Engineer: The target is a bacterial YdhG-like domain-containing protein: MKNAPVSTIDQYIRQAPREVQAKLKEMRAIIKSALPPETTEKISYQMPTFFLRGNLVHFAAFKNHIGFYPTPTGVSAFEKELEKYETSKGAIQFPFGKPLPAALIKRIVKYRASENLNKK

The starting nanobody, numbered sequentially, is: EVQLVESGGGVVQPGGSLRLSCAASGSISSFDISAWYRQAPGKQRELVALIYDDGIILSADSVKGRFTISRVNAKDTVYLQMNSLRPEDTALYYCYMARARGLRQSAYWGQGTLVTVSS

The two are predicted to dock like this:
């Protein structure tokens, strides 16, 4: 069942399977809580995206997990804390069956905010 | 509901110092973010410095090494120490604080305190 292209994070979440919508809302709230008010939300790469002087982080729903995309530096800077998660160069998998690690997500988001705010 | 009141603004010569205070009407221990913003005439409001509840600080490049944000929960107050002031620092300075409780996000702004740097 393919819906119309989404332009907002609200639309993206509304089109996701009902059973994962609560976790997607939780992920959005965790990320937003760590960011200043000039941060904007948009869709990039067909994913929920936070923007602060550039693309900051993305996330998306997959069959069994949320994919979190804080860029390669956001993954490598937290390599030790991420040992128990499936990761790739620029992505982290958070299984739907486990609680979101809110404190870790906030730390990664704050790290990325510092990188973007310090770029020229 | 929390009210934020800024103070400490004024007129100072280039190279001078000022300390801004932002007093909250209630406990600030629950706020995730505390920050100072500024807006010069005809310009967009911009972040000056931000401090998280865990002590991590972010500062604008234009003020790094000159301005220091601090937060004292026991006094329900956030400060901005401004050193080596320049004419381009002239602006209305606003205090900002935000918190999240579950899915609910709350944000509060002060009314601002004016800083003028002129010779």
């Amino acid at each position: 069942m393919k819906n119309a292209p989404v332009s907002t994070i609200d639309q993206y979440i509304r089109q996701a399977p009902r059973e994962v919508q609560a976790k997607l809302k939780e992920m959005r709230a965790i990320i937003k809580s760590a960011l200043p008010p000039e941060t904007t939300e948009k869709i990039s790469y067909q994913m929920p995206t936070f923007f602060l002087r550039g693309n900051l982080v993305h996330f998306a729903a997959f069959k069994n997990h949320i994919g979190f995309y804080p860029t390669p530096t956001g993954v490598s800077a937290f390599e030790k804390e991420l040992e128990k998660y499936e990761t790739s160069k620029g992505a982290i998998q958070f299984p739907f069956g486990k609680p979101l690690p809110a404190a870790l997500i906030k730390r990664i988001v704050k790290y990325r905010a510092s990188e973007n705010l310090n770029k020229k | 509901e929390v009210q934020l009141v800024e103070s400490g603004g004024g007129v100072v010569q280039p190279g001078g110092s000022l300390r801004l205070s932002c007093a909250a009407s209630g406990s600030i221990s629950s706020f995730d973010i505390s920050a100072w913003y500024r807006q010069a005439p005809g310009k967009q409001r911009e972040l000056v410095a931000l401090i998280y509840d865990d002590g991590i600080i972010l500062s604008a490049d234009s003020v790094k090494g000159r301005f220091t944000i601090s937060r004292v929960n026991a006094k329900d107050t956030v400060y901005l120490q401004m050193n080596s002031l320049r004419p381009e620092d002239t602006a209305l300075y606003y205090c900002y604080m935000a918190r999240a409780r579950g899915l609910r996000q709350s944000a509060y702004w002060g009314q601002g305190t004016l800083v003028t740097v002129s010779s």

Analyst: All structures and outcomes here are computed, so experiments might show something different.

Engineer: Binder Leu103 in CDR3 grazes target Lys25, Glu26 and Ala29. Does predicted binding drop after Leu103Pro?

Analyst: Yes, sharply, and no reliable pose emerges. Proline restricts the backbone and may distort the loop.

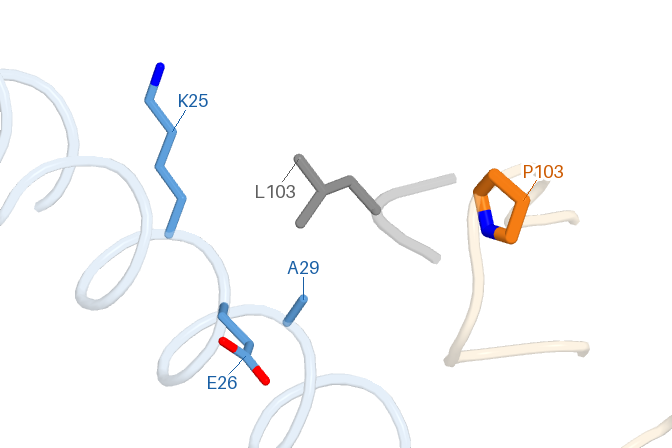
Leu103Pro, overlaid on the parent's pose, near target Lys25, Glu26 and Ala29, with the old side chain gray, the new orange and the target blue. Here and below, any dashes link polar atoms that lie close in one sampled model; a bond that most other predictions lack is treated as absent in the text.

Engineer: Binder Tyr96 in CDR3 rests on target Pro37. Is Tyr96Lys modelled as weaker or stronger?

Analyst: Much weaker, with no dependable placement. Aromatic rings stack well on proline, which a flexible, charged lysine probably cannot imitate.

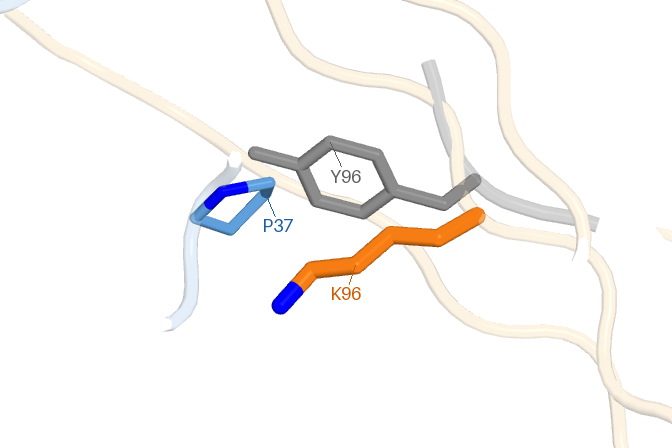
Tyr96Lys beside target Pro37.

Engineer: In the binder's CDR3, Arg104 has no steady contact, while Gln105 lies against target Lys32 and hydrogen-bonds to the target's Ala29 backbone. Is Arg104Glu + Gln105Ile predicted to bind better?

Analyst: No, comparably, so the parent stays. Glu104 finds no partner, and Ile105 packs against target Lys32 and Ser33, perhaps offsetting the lost hydrogen bond.

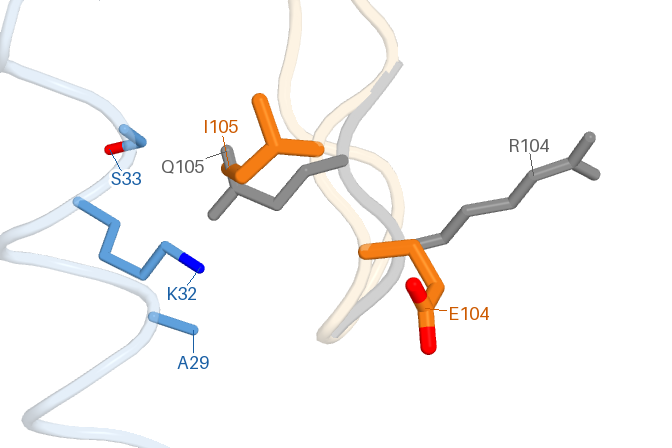
Arg104Glu + Gln105Ile with target Ala29, Lys32 and Ser33.

Engineer: Binder Asp32 in CDR1 brushes target Ser33. Your verdict on Asp32Arg: tighter, looser or the same?

Analyst: Far looser in the prediction, with no trustworthy pose. Target Lys106 is nearby and may repel the new positive charge.

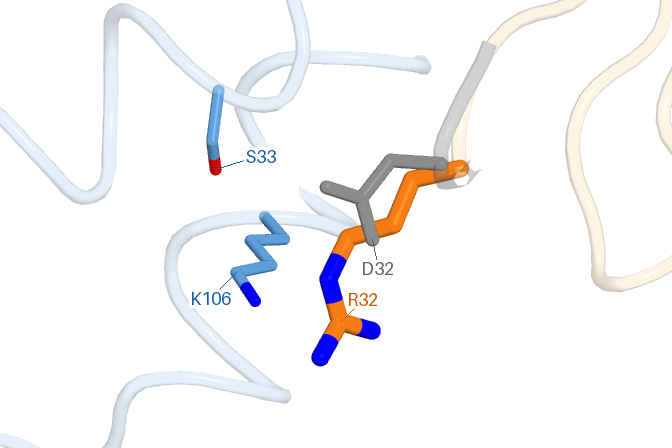
Asp32Arg near target Ser33 and Lys106.

Engineer: How would you classify Leu103Ile, back at the binder's light contact with target Lys25, Glu26 and Ala29?

Analyst: Strongly affinity-reducing, as modelled, and the pose is uncertain. Such faint contacts don't explain that. Like proline, isoleucine constrains the backbone more than leucine does, so loop shape may matter.

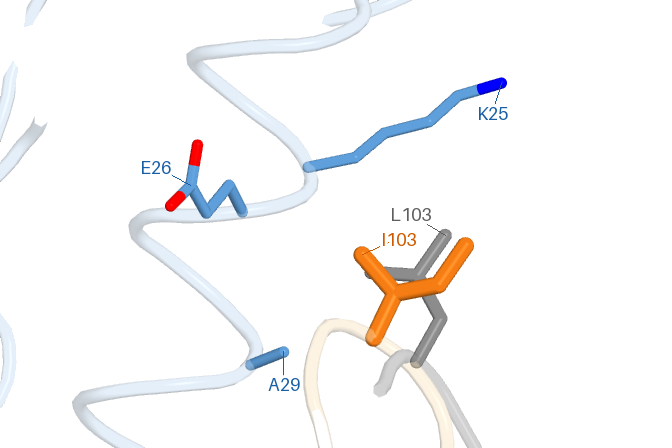
Leu103Ile near target Lys25, Glu26 and Ala29.

Engineer: Binder Leu58 in CDR2 touches target Ser114 and Leu117, and binder Gln105 still meets target Ala29 and Lys32. Is predicted binding better after Leu58Ile + Gln105Ile?

Analyst: Better, yes, and this mutant becomes the parent. Ile58 keeps both partners, Ile105 lies on target Lys32 and Ser33, and binder Asp32 gains a salt bridge to target Lys106. The isoleucines may seat the binder more snugly, but neither is tested alone.

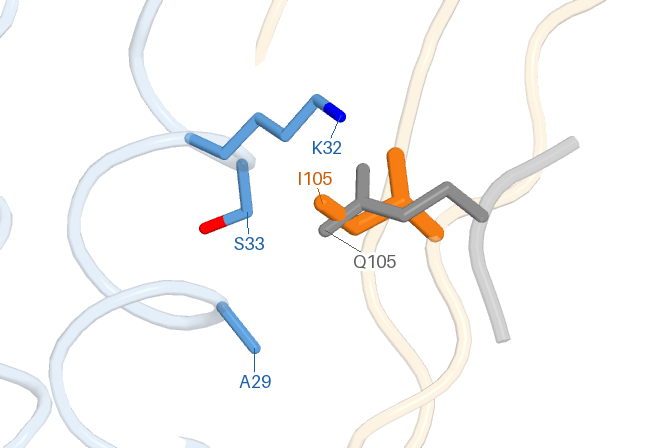
Gln105Ile with target Ala29, Lys32 and Ser33.

Engineer: Does computed binding fall when Tyr96Ile replaces the binder's ring on target Pro37?

Analyst: Yes, steeply. Ile96 still reaches that proline, but binder Tyr37 loses it. The new salt bridge and binder Ile33's contact with target Ala34 also go, despite gains at target Ala113, Leu117 and Asn118. The binder seems to shift without the ring, so hydrophobicity alone looks insufficient.

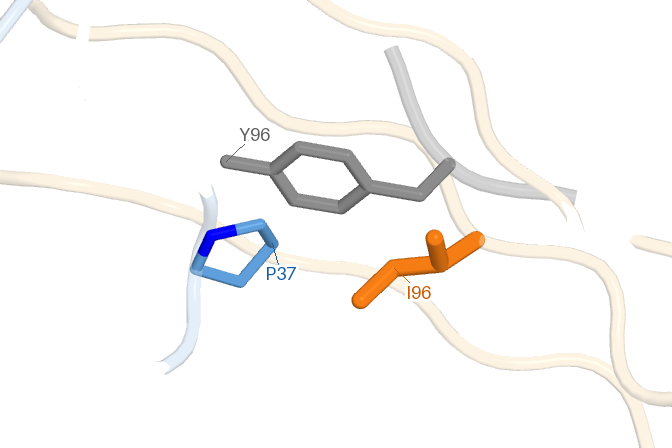
Tyr96Ile beside target Pro37.

Engineer: Binder Ile105 sits on target Lys32 and Ser33. Weaker or stronger with Ile105Val?

Analyst: Neither, by prediction, and isoleucine stays. Valine covers target Ala29 and Lys32, while binder Asp32 and Ile33 add packing on target Lys106 and Pro36, respectively. Either compact, branched side chain apparently fits.

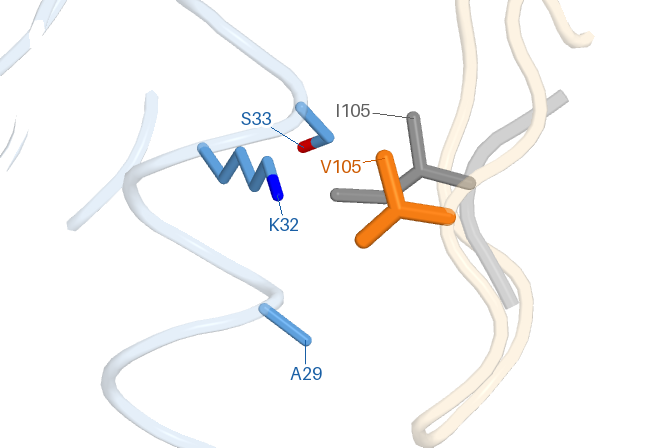
Ile105Val with target Ala29, Lys32 and Ser33.

Engineer: Binder Ser106 in CDR3 has no lasting target contact. Is Ser106Tyr the better predicted binder?

Analyst: Yes, and it is carried forward. Tyrosine makes no steady contact either, so the interface doesn't explain the gain. It might support the loop.

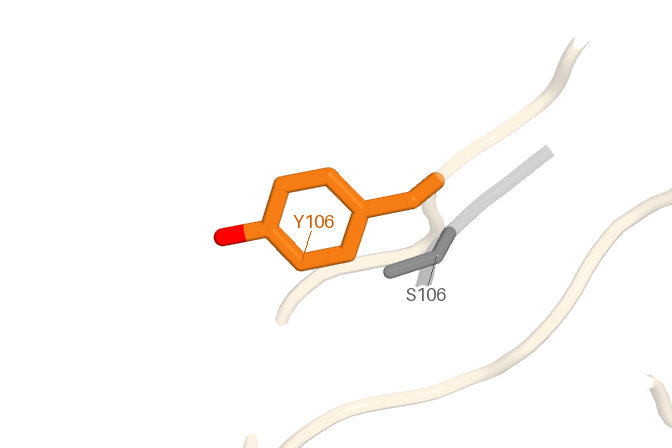
Ser106Tyr, with no target residue close enough to draw.

Engineer: Binder Asp32 now only skims target Ser33 and Lys106, while binder Asp53 in CDR2 forms a salt bridge with target Lys110. What's the verdict on Asp32Tyr + Asp53Glu?

Analyst: Looser, as computed. Tyr32 hydrogen-bonds to the target's Lys32 backbone and packs on its Ser33 and Ala34. But Glu53 loses the bridge, and binder Ile33 trades target Ala34 and Leu35 for Pro36. Keeping a charge evidently doesn't guarantee its pairing, though either edit could be responsible.

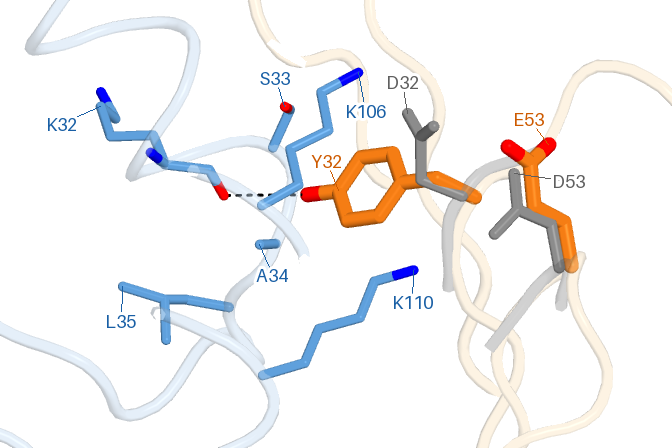
Asp32Tyr + Asp53Glu near target Lys32, Ser33, Ala34, Lys106 and Lys110.

Engineer: Binder Ile33 in CDR1 contacts target Ala34 and Leu35, and binder Leu103 now leans on target Lys25 and Glu26. How does Ile33Asn + Leu103Phe classify?

Analyst: Heavily affinity-reducing in the prediction, with no convincing pose. Asparagine brings a polar group to a nonpolar patch, and phenylalanine may disturb a sensitive loop position. Their effects can't be separated.

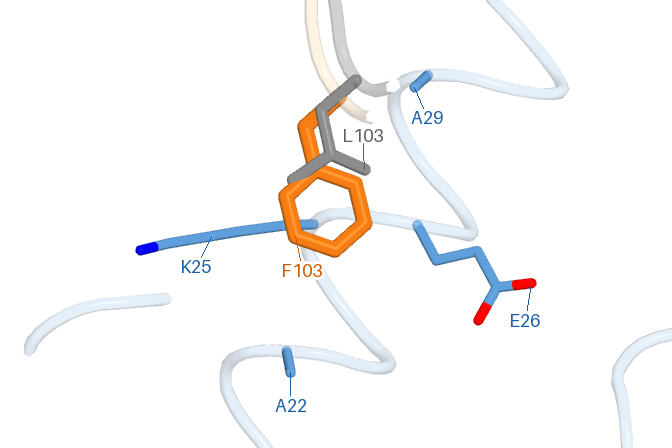
Leu103Phe near target Ala22, Lys25, Glu26 and Ala29.

Engineer: Binder Ala98 in CDR3 makes no consistent target contact. Is binding better after Ala98Ser, or not?

Analyst: Predicted better, so this is the new parent. Serine has no steady target partner either. Its hydroxyl could stabilize the loop internally, but that is conjecture.

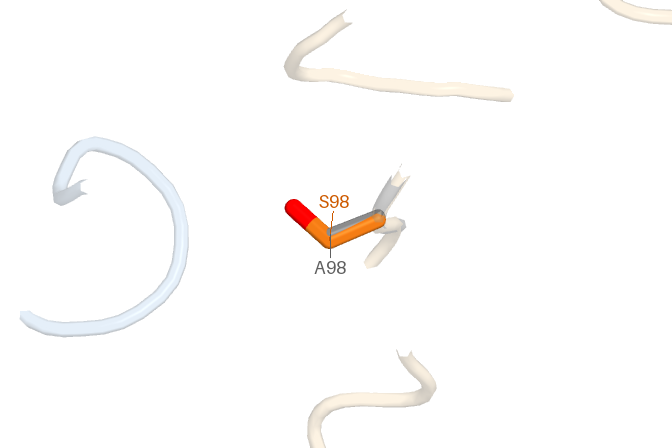
Ala98Ser, with no target residue within drawing range.

Engineer: Binder Ala100 in CDR3 just reaches target Ser33. Does Ala100Phe lower predicted binding?

Analyst: Yes, it goes down. The ring packs on target Ala29 and Ser33, but binder Leu103 loses target Lys25. Added bulk may push the loop out of position.

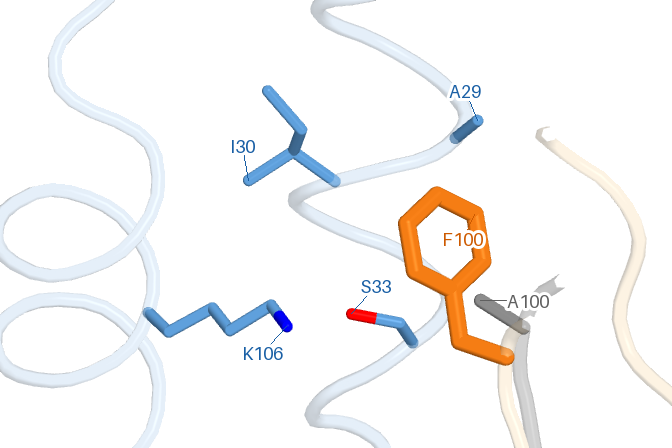
Ala100Phe near target Ala29, Ile30, Ser33 and Lys106.

Engineer: Binder Arg101 in CDR3 lacks a regular target partner. Is Arg101Ser weaker or stronger?

Analyst: Neither, as modelled, and it isn't kept. Serine also stays clear, suggesting that this charge contributes little.

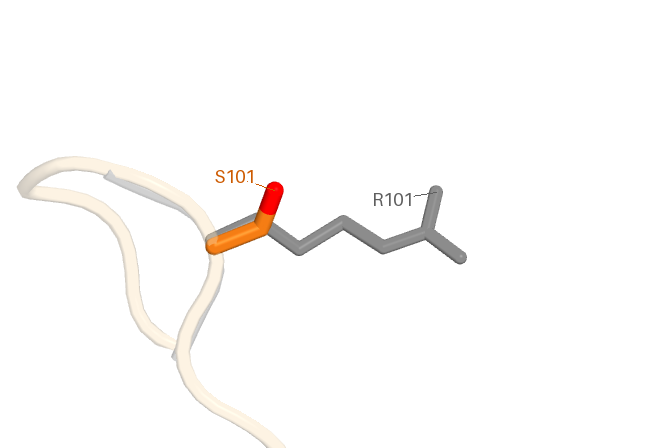
Arg101Ser, with no target residue near enough to show.

Engineer: Binder Gly102 in CDR3 grazes target Ala29. Is Gly102Asp predicted to be the better binder?

Analyst: No, comparable, so glycine remains. Aspartate has no stable contact, and binder Leu103 lets go of target Lys25. That contact alone therefore probably doesn't explain the Ala100Phe result.

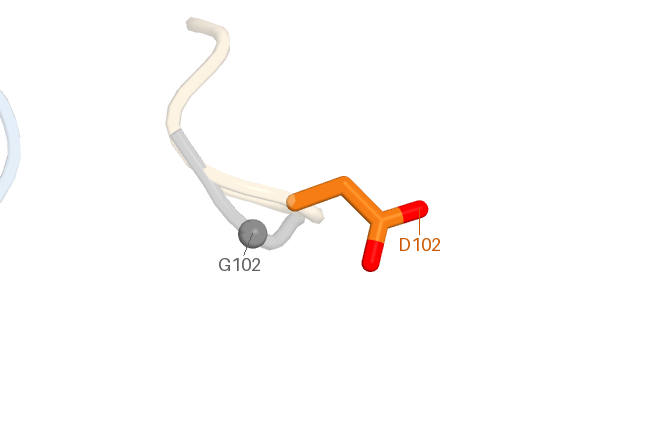
Gly102Asp, with no target residue close enough to draw.

Engineer: Binder Ile105 still covers target Lys32 and Ser33. Tighter, looser or the same with Ile105Tyr?

Analyst: Looser, by prediction. Tyrosine keeps only target Lys32. A large ring probably fits this helix surface less well than isoleucine or valine.

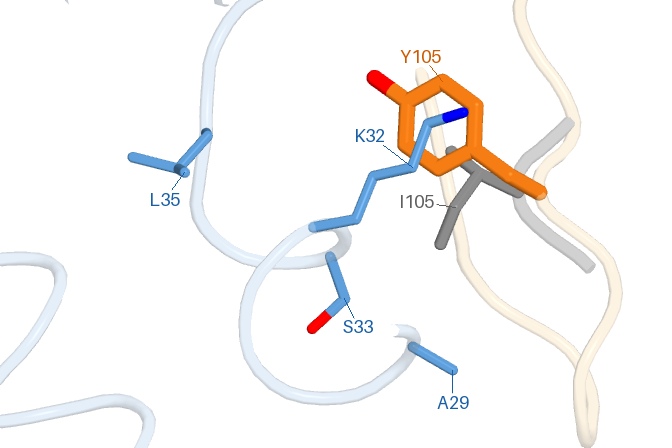
Ile105Tyr near target Ala29, Lys32, Ser33 and Leu35.

Engineer: Binder Tyr52 in CDR2 packs against target Ala34 and Lys110 and hydrogen-bonds to that alanine's backbone. How would you classify Tyr52Ile?

Analyst: Severely affinity-reducing, as computed, leaving no credible pose. Isoleucine lacks both the hydroxyl and the broad ring, which likely anchor the binder together.

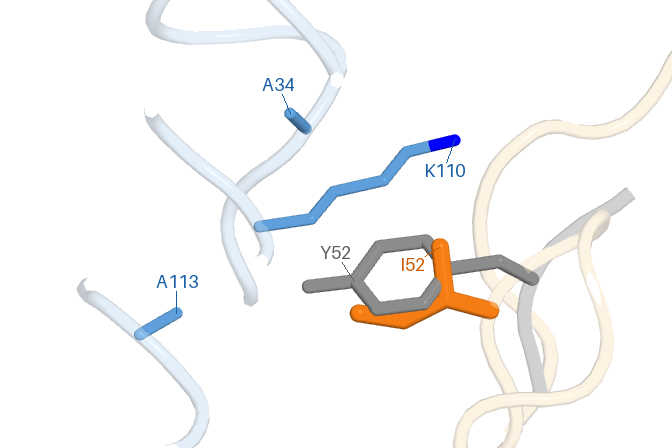
Tyr52Ile near target Ala34, Lys110 and Ala113.

Engineer: Binder Ile33 rests on target Ala34 and Leu35, and binder Ile105 on target Lys32 and Ser33. Is binding better after Ile33Met + Ile105Phe?

Analyst: No, predicted worse. Met33 moves to target Leu35 and Pro36, Phe105 adds target Ala29, and binder Asp32 engages target Ser33 and Lys106. However, binder Leu50, Asp54 and Lys64 lose their respective links to target Pro36, Lys110 and Asn118. The longer side chains may tilt the binder, though neither can be singled out.

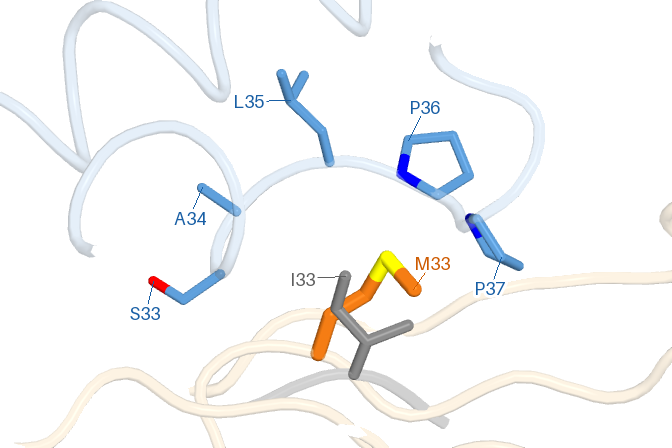
Ile33Met near target Ser33, Ala34, Leu35, Pro36 and Pro37.

Engineer: Which design comes out best overall?

Analyst: The one carrying Leu58Ile + Ala98Ser + Gln105Ile + Ser106Tyr, predicted to bind far better than the start, with a confidently modelled interface: EVQLVESGGGVVQPGGSLRLSCAASGSISSFDISAWYRQAPGKQRELVALIYDDGIIISADSVKGRFTISRVNAKDTVYLQMNSLRPEDTALYYCYMSRARGLRIYAYWGQGTLVTVSS

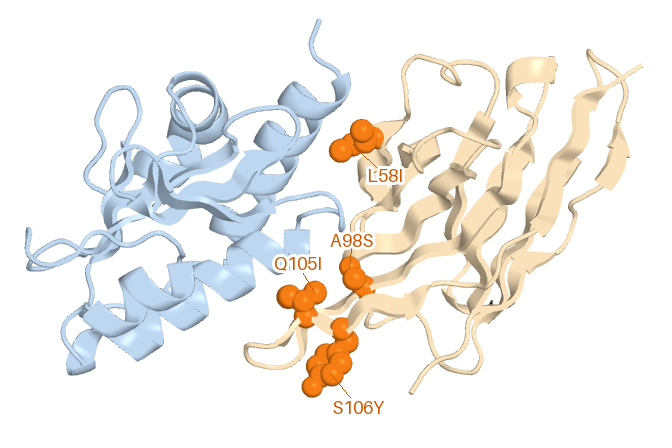
The final complex, with the target pale blue, the binder pale orange and the changed side chains as orange spheres.

Engineer: What does this target want from a binder?

Analyst: The predictions favor aromatics around the target's Pro37, supplied by binder Tyr96 and framework Tyr37 and Trp109, with Tyr37 also hydrogen-bonding to target Glu38. They favor binder Tyr52 at target Ala34, and short acidic side chains at binder 53 and 54 facing target Lys110.

Aliphatic binder residues supply further packing: Ile33 on target Ala34 and Leu35, Leu50 on target Pro36, Leu47 and Ile58 on target Leu117, and isoleucine or valine at 105 on target Lys32. Binder Lys64 hydrogen-bonds to target Asn118. Within CDR3, the predictions prefer Leu103, along with Ser98 and Tyr106, whose benefit seems indirect.

They disfavor arginine at binder 32, large rings at 100 or 105, and replacing Tyr52, Tyr96 or Leu103, and they give little reward to a new contact that displaces established ones.